Engineer: A proline sits in a helix at this site on the target, a type VI secretion system OmpA/MotB family protein from Burkholderiaceae.

The target sequence is MPAARRSTVTLRGDAMFQPGGASVQAAMNPLISKIAGEIVRVPGKVTVLGYTDNVPIRSRQFASNQALLEERAARVMQMLQAAGVPASRLEVAGKGDADPVGDNRTAQGRAQNRRVEIRVAQ

The starting nanobody, numbered sequentially, is QVQLQESGGGLVQAGGSLRLSCVASGRLSSSNIMVWFRQAPGKERKFVAAILDSRTSYAESVKGRFTISRDNAKNTVHLQMNSLKPEDTAVYYCHSFNYITLEEYWGKGTQVTVSS

The two are predicted to dock like this:
Amino acid sequence: MPAARRSTVTLRGDAMFQPGGASVQAAMNPLISKIAGEIVRVPGKVTVLGYTDNVPIRSRQFASNQALLEERAARVMQMLQAAGVPASRLEVAGKGDADPVGDNRTAQGRAQNRRVEIRVAQ
Amino acid sequence: QVQLQESGGGLVQAGGSLRLSCVASGRLSSSNIMVWFRQAPGKERKFVAAILDSRTSYAESVKGRFTISRDNAKNTVHLQMNSLKPEDTAVYYCHSFNYITLEEYWGKGTQVTVSS
């Protein structure tokens, strides 16, 4: 039997959030609503995963990359819940700089690694 | 490449209406978020309204007065602006963002002036 179906949506941090913050940009609200609508039509756990690049942040608001990515993932999870995804299906995880998708030696690769993933395990 | 061209701006008295249009030169997909922003002189550019498919979002200051809509067959986004106020005076910019490819494009803007 094939494994449970898993779907992943990747949201780049620079497009989704204010620089250095966890507030979601208002122009992205229709996207969150679309994703939530798709999630409610299928069963399964929804994990919101935060990722960083490998460069430590300097912020008075956030003590570390881990703190920032966890707050970003939590904000996305809260918006999914507000858009109709049941809380019982939602969880958050911070993955730090694990599982890079881009080359951390380049600015473009680091931008690719700064992301939130929304995974649905059916 | 996508080029965006706004039209429909102009001078209107308070309480009046205008309809802005934004025509895209390239094909827009279901992954393109279309956004209207506005910028008053000396102010930061501010979000007005966004549409993705049939889903919309509005700034609180324009809810109930402005309606964003999209005509995919004509590659056009509209902003219907009713009950206009002097505070709505600004250059209005059309913006396209593809959330899959991360490509974004801006129009050159169209002036809206609302007189008392």

How do they meet?

Analyst: The structures and binding outcomes here are all computed, not measured. The proline is target P30, touched by the binder's CDR2 residues A50, L52, R55 and S57. Binder V35 and framework F47 cover target A27, while CDR1's I33 and CDR3's F97 meet target M28.

Engineer: What does Y99->E in the binder's CDR3 do?

Analyst: Computed binding goes down. Like the tyrosine, glutamate touches target L31, and it adds a salt bridge to target K34. However, binder D53 loses its own bridge to that lysine, so the charge pair seems merely to move, at the cost of an aromatic ring.

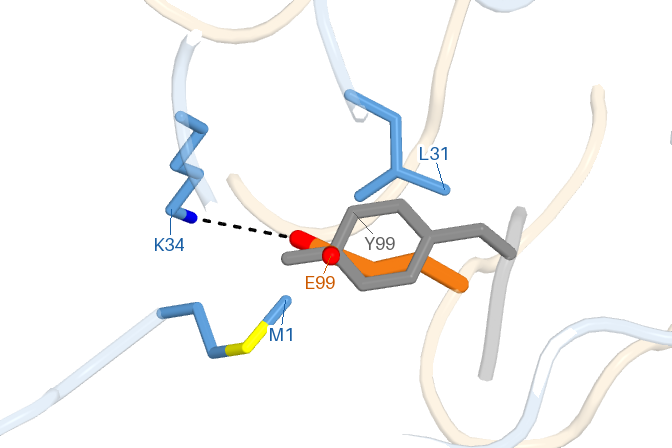
Y99->E near target L31 and K34, with the old side chain gray, the new one orange and target residues blue. Each close-up shows one of several predicted models, with close polar atoms joined by dashes; the description keeps to bonds found in a majority of the models.

Engineer: And the opposite charge, Y99->R?

Analyst: That is predicted to be very harmful, and no reliable complex emerges. Arginine probably suits the hydrophobic target L31 less well than tyrosine, and it may repel target K34.

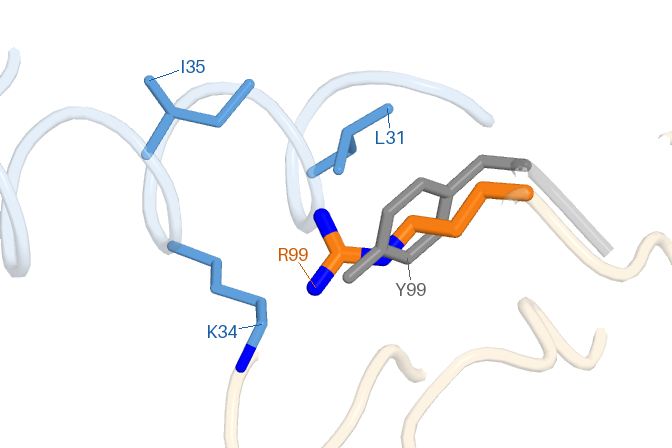
Y99->R overlaid on the earlier pose, near target L31, K34 and I35.

Engineer: What about A50->F in CDR2?

Analyst: The predicted effect is strongly negative. The alanine fits against target A27 and P30, whereas the phenylalanine design has no dependable placement. There is probably too little room for a ring.

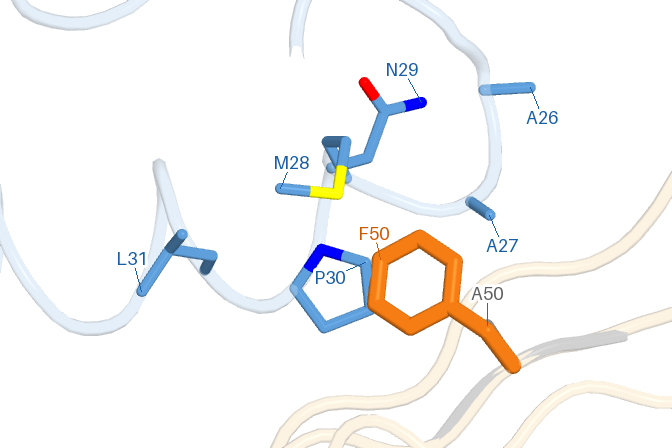
A50->F overlaid on the earlier pose, near target A27 and P30.

Engineer: Suppose CDR2's R55->S comes with CDR3's I100->E.

Analyst: Computed binding falls sharply, leaving the pose uncertain. Binder R55 lies along target P30, S33 and K34 and hydrogen-bonds to S33, while I100 has no lasting contact. Serine would cover less of the helix, but either swap could be responsible.

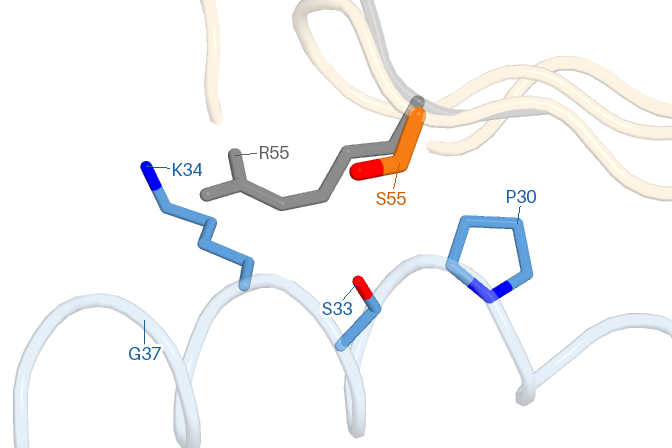
R55->S overlaid on the earlier pose, near target P30, S33 and K34.

Engineer: How does S57->N in CDR2 fare?

Analyst: It is expected to enhance affinity. Serine touches only target P30. Asparagine keeps that contact, adds N29 and hydrogen-bonds to the backbone of A26, so its longer reach plausibly explains the gain. This becomes the best design so far.

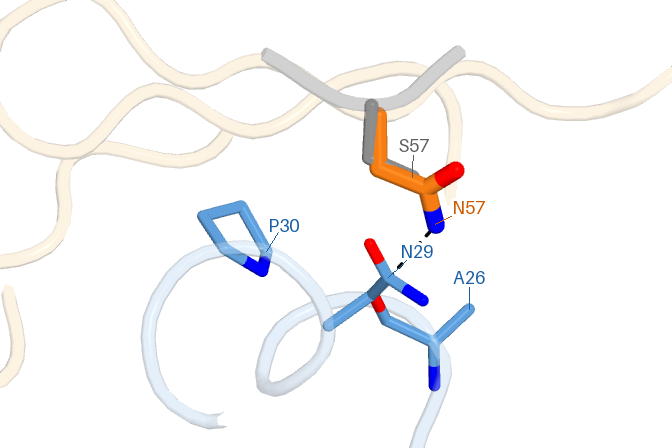
S57->N beside target A26, N29 and P30.

Engineer: From there, what does D53->E in CDR2 change?

Analyst: It is predicted to be harmless, with no real gain. Either acid forms a salt bridge with target K34, whose flexible side chain can presumably accommodate both lengths. D53 stays.

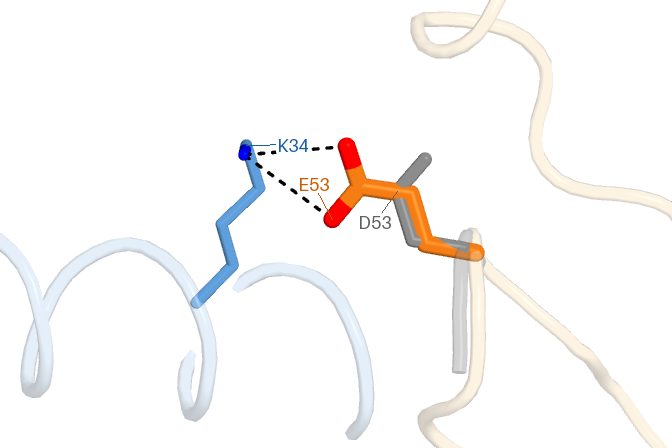
D53->E beside target K34.

Engineer: What if D53->E comes with R55->Y and T56->S?

Analyst: The predicted effect is positive. Binder E53 now rests against target K34 as well as pairing with its charge. Y55 covers target P30, S33 and K34 as arginine does, without putting a positive charge beside the lysine, and S56 only grazes N29 and P30. Less repulsion may help, though no swap is isolated. All three enter the best design so far.

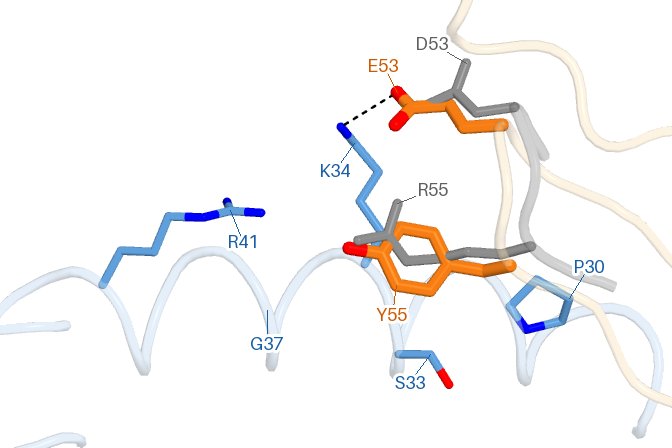
R55->Y and D53->E near target P30, S33 and K34.

Engineer: How about L52->Q with E53->W?

Analyst: The pair is computed to be highly unfavorable, with no trustworthy pose. Binder L52 nestles among target P30, L31 and K34, and E53 supplies the salt bridge. Making that leucine polar or losing the acid could each hurt.

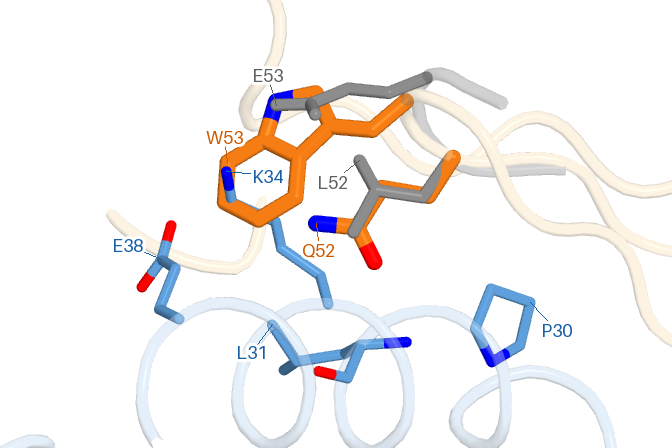
L52->Q and E53->W overlaid on the earlier pose, near target P30, L31 and K34.

Engineer: And S54->G and N57->S in CDR2, plus L102->N in CDR3?

Analyst: Computed binding goes down. Binder position 54 has no steady contact either way, and N102 touches target R12 as leucine does. S57 hydrogen-bonds to target N29 but loses the A26 backbone. That fits the earlier preference for asparagine, although the other swaps may contribute.

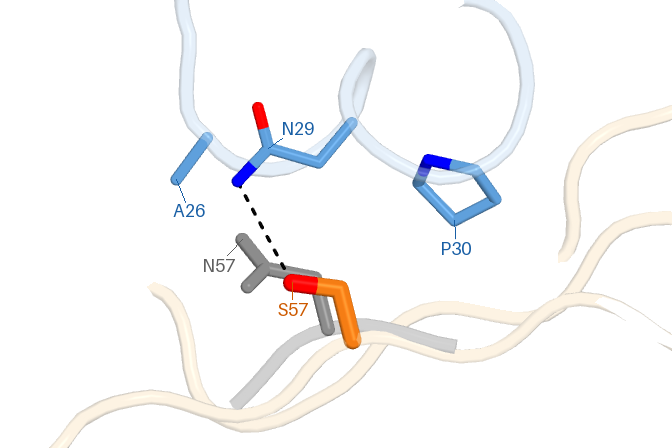
N57->S beside target A26, N29 and P30.

Engineer: What happens with L52->I, N57->I and L102->I?

Analyst: They are expected to reduce affinity greatly, and the binder finds no convincing position. Isoleucine cannot make N57's side-chain hydrogen bond to target A26, and its branching near the backbone may fit poorly where the leucines meet target L31 and R12. The causes cannot be separated.

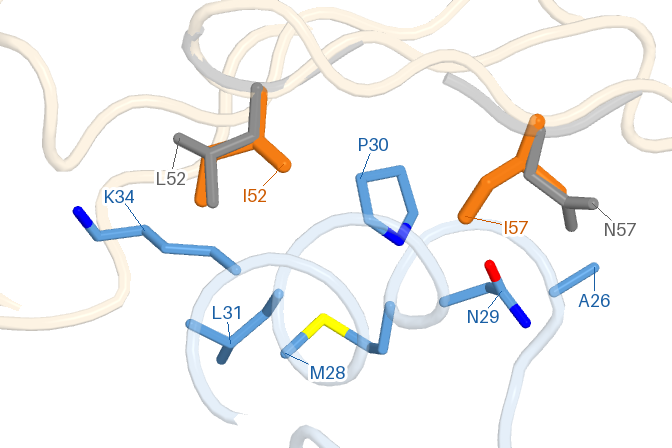
N57->I and L52->I overlaid on the earlier pose, near target A26, P30, L31 and K34.

Engineer: What about I33->T, N57->D and F97->L?

Analyst: The predicted effect is negative and large. Binder T33 loses target M28 and only brushes A27, while L97 keeps M28 but loses A15. D57 hydrogen-bonds to target N29 instead, as charged aspartate cannot donate to a backbone carbonyl. Thinner hydrophobic cover and the lost A26 bond may both matter.

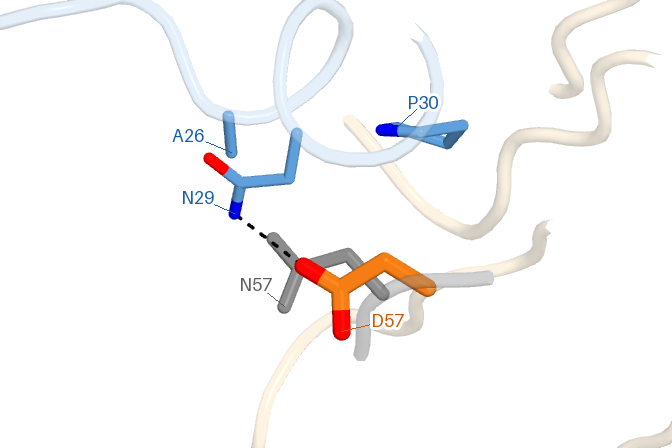
N57->D beside target A26, N29 and P30.

Engineer: How do F97->Y and L102->F in CDR3 fare?

Analyst: Computed binding goes up. Y97 retains phenylalanine's contacts with target A15 and M28, and F102 extends leucine's reach from R12 to T10 on the target's strand. Binder I33 also gains target L31, and Y99 gains K34. The pair seems to seat the binder more snugly, and both swaps join the best design so far.

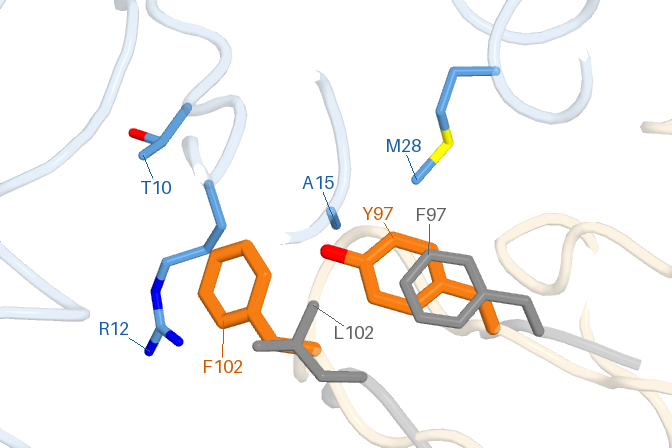
F97->Y and L102->F near target T10, R12, A15 and M28.

Engineer: And I33->Y with L52->V?

Analyst: These are predicted to be very harmful. Y33 still touches target M28 and L31, but the shorter V52 loses L31. Binder Y97 loses both A15 and M28, perhaps displaced by the new ring. A new hydrogen bond from binder Y99 to target K34 apparently cannot compensate.

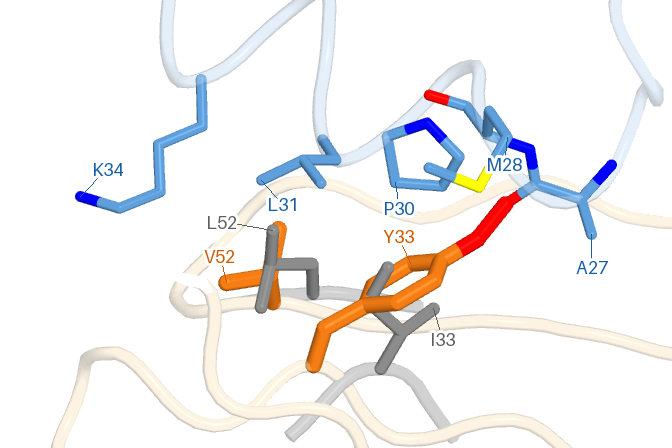
L52->V and I33->Y near target M28, P30, L31 and K34.

Engineer: What comes of V35->T, Y55->R and S56->T?

Analyst: Computed binding is about unchanged, so the swaps are not kept. T35, similar in shape to valine, still meets target A27, and position 56 still skims P30. R55 covers the same residues as tyrosine but puts positive charge beside target K34 again, and binder E53 loses its packing there. That cautions against crediting the earlier gain to Y55 alone.

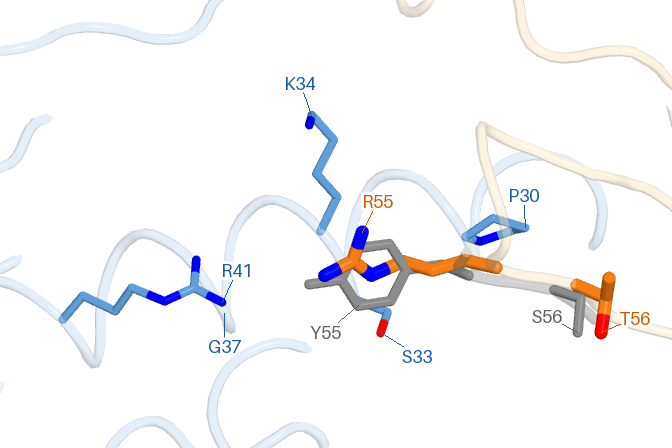
Y55->R and S56->T near target P30, S33 and K34.

Engineer: What about Y55->E with Y99->S?

Analyst: Computed binding drops steeply, with no credible complex. Both tyrosines touch target K34, with Y55 also covering P30 and S33, and Y99 covering L31. Losing both rings probably costs more than an extra acid near the lysine can offer.

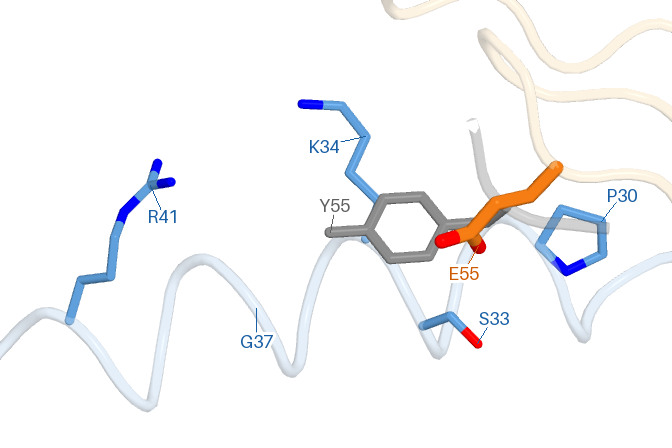
Y55->E overlaid on the earlier pose, near target P30, S33 and K34.

Engineer: And N57->Y alone?

Analyst: The predicted effect is neutral. Tyrosine gives up the backbone hydrogen bond but lies against target A26, N29 and P30, so broader packing appears to substitute for it. N57 stays.

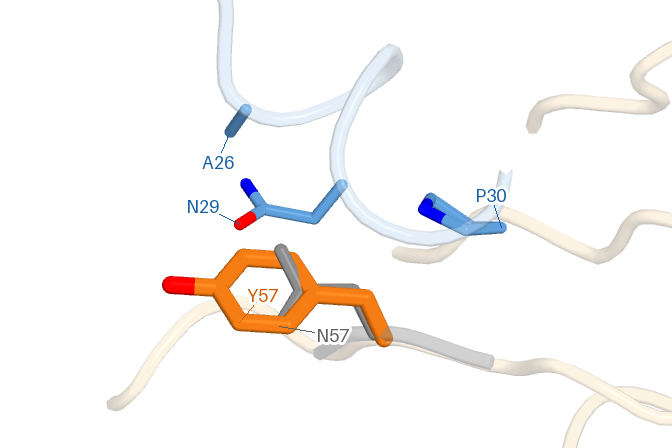
N57->Y beside target A26, N29 and P30.

Engineer: How do Y55->W, S56->N and Y99->D fare?

Analyst: The combination is computed to be unfavorable. W55 keeps tyrosine's contacts with target P30, S33 and K34, and N56 remains marginal. D99 touches target L31 but loses K34. It is a likely cause, given the glutamate result there, but it is not isolated.

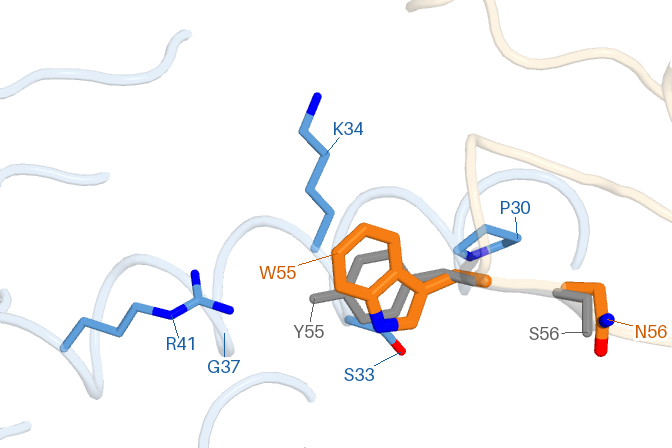
Y55->W and S56->N near target P30, S33 and K34.

Engineer: Which design is best overall?

Analyst: The one carrying D53->E, R55->Y, T56->S, S57->N, F97->Y and L102->F. Its modelled interface is confident, and its predicted binding is far better than the starting design's.

Its sequence is QVQLQESGGGLVQAGGSLRLSCVASGRLSSSNIMVWFRQAPGKERKFVAAILESYSNYAESVKGRFTISRDNAKNTVHLQMNSLKPEDTAVYYCHSYNYITFEEYWGKGTQVTVSS

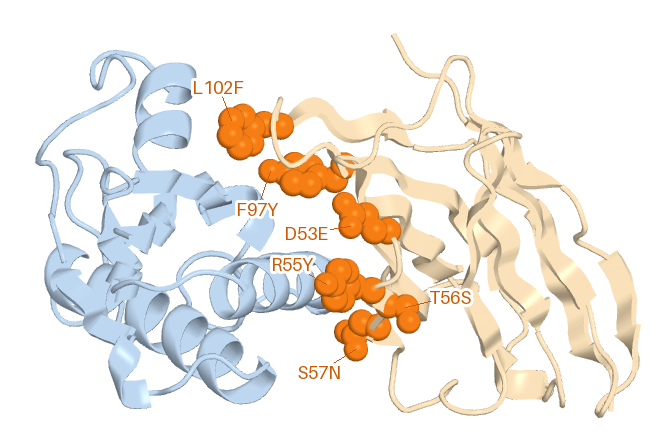
The final complex, with the target pale blue, the binder pale orange and side chains that differ from the start as orange spheres.

Engineer: What does this target want from a binder?

Analyst: The predictions favor close, mostly nonpolar cover of the helical surface from target A26 to K34. Binder position 50 should stay small against A27 and P30, with F47 and valine or threonine at 35 alongside. Position 57 does best reaching target A26 as well as N29 and P30, using asparagine or tyrosine. Target K34 suits an acid at binder 53, with tyrosine or arginine at 55 and tyrosine at 99.

On evidence from combined swaps, the predictions also favor keeping binder I33 and L52 around target M28 and L31, with aromatic rings at 97 over A15 and M28 and at 102 over T10 and R12. They argue against bulk at 50, a charge at 99, and trading hydrophobic cover for short polar side chains.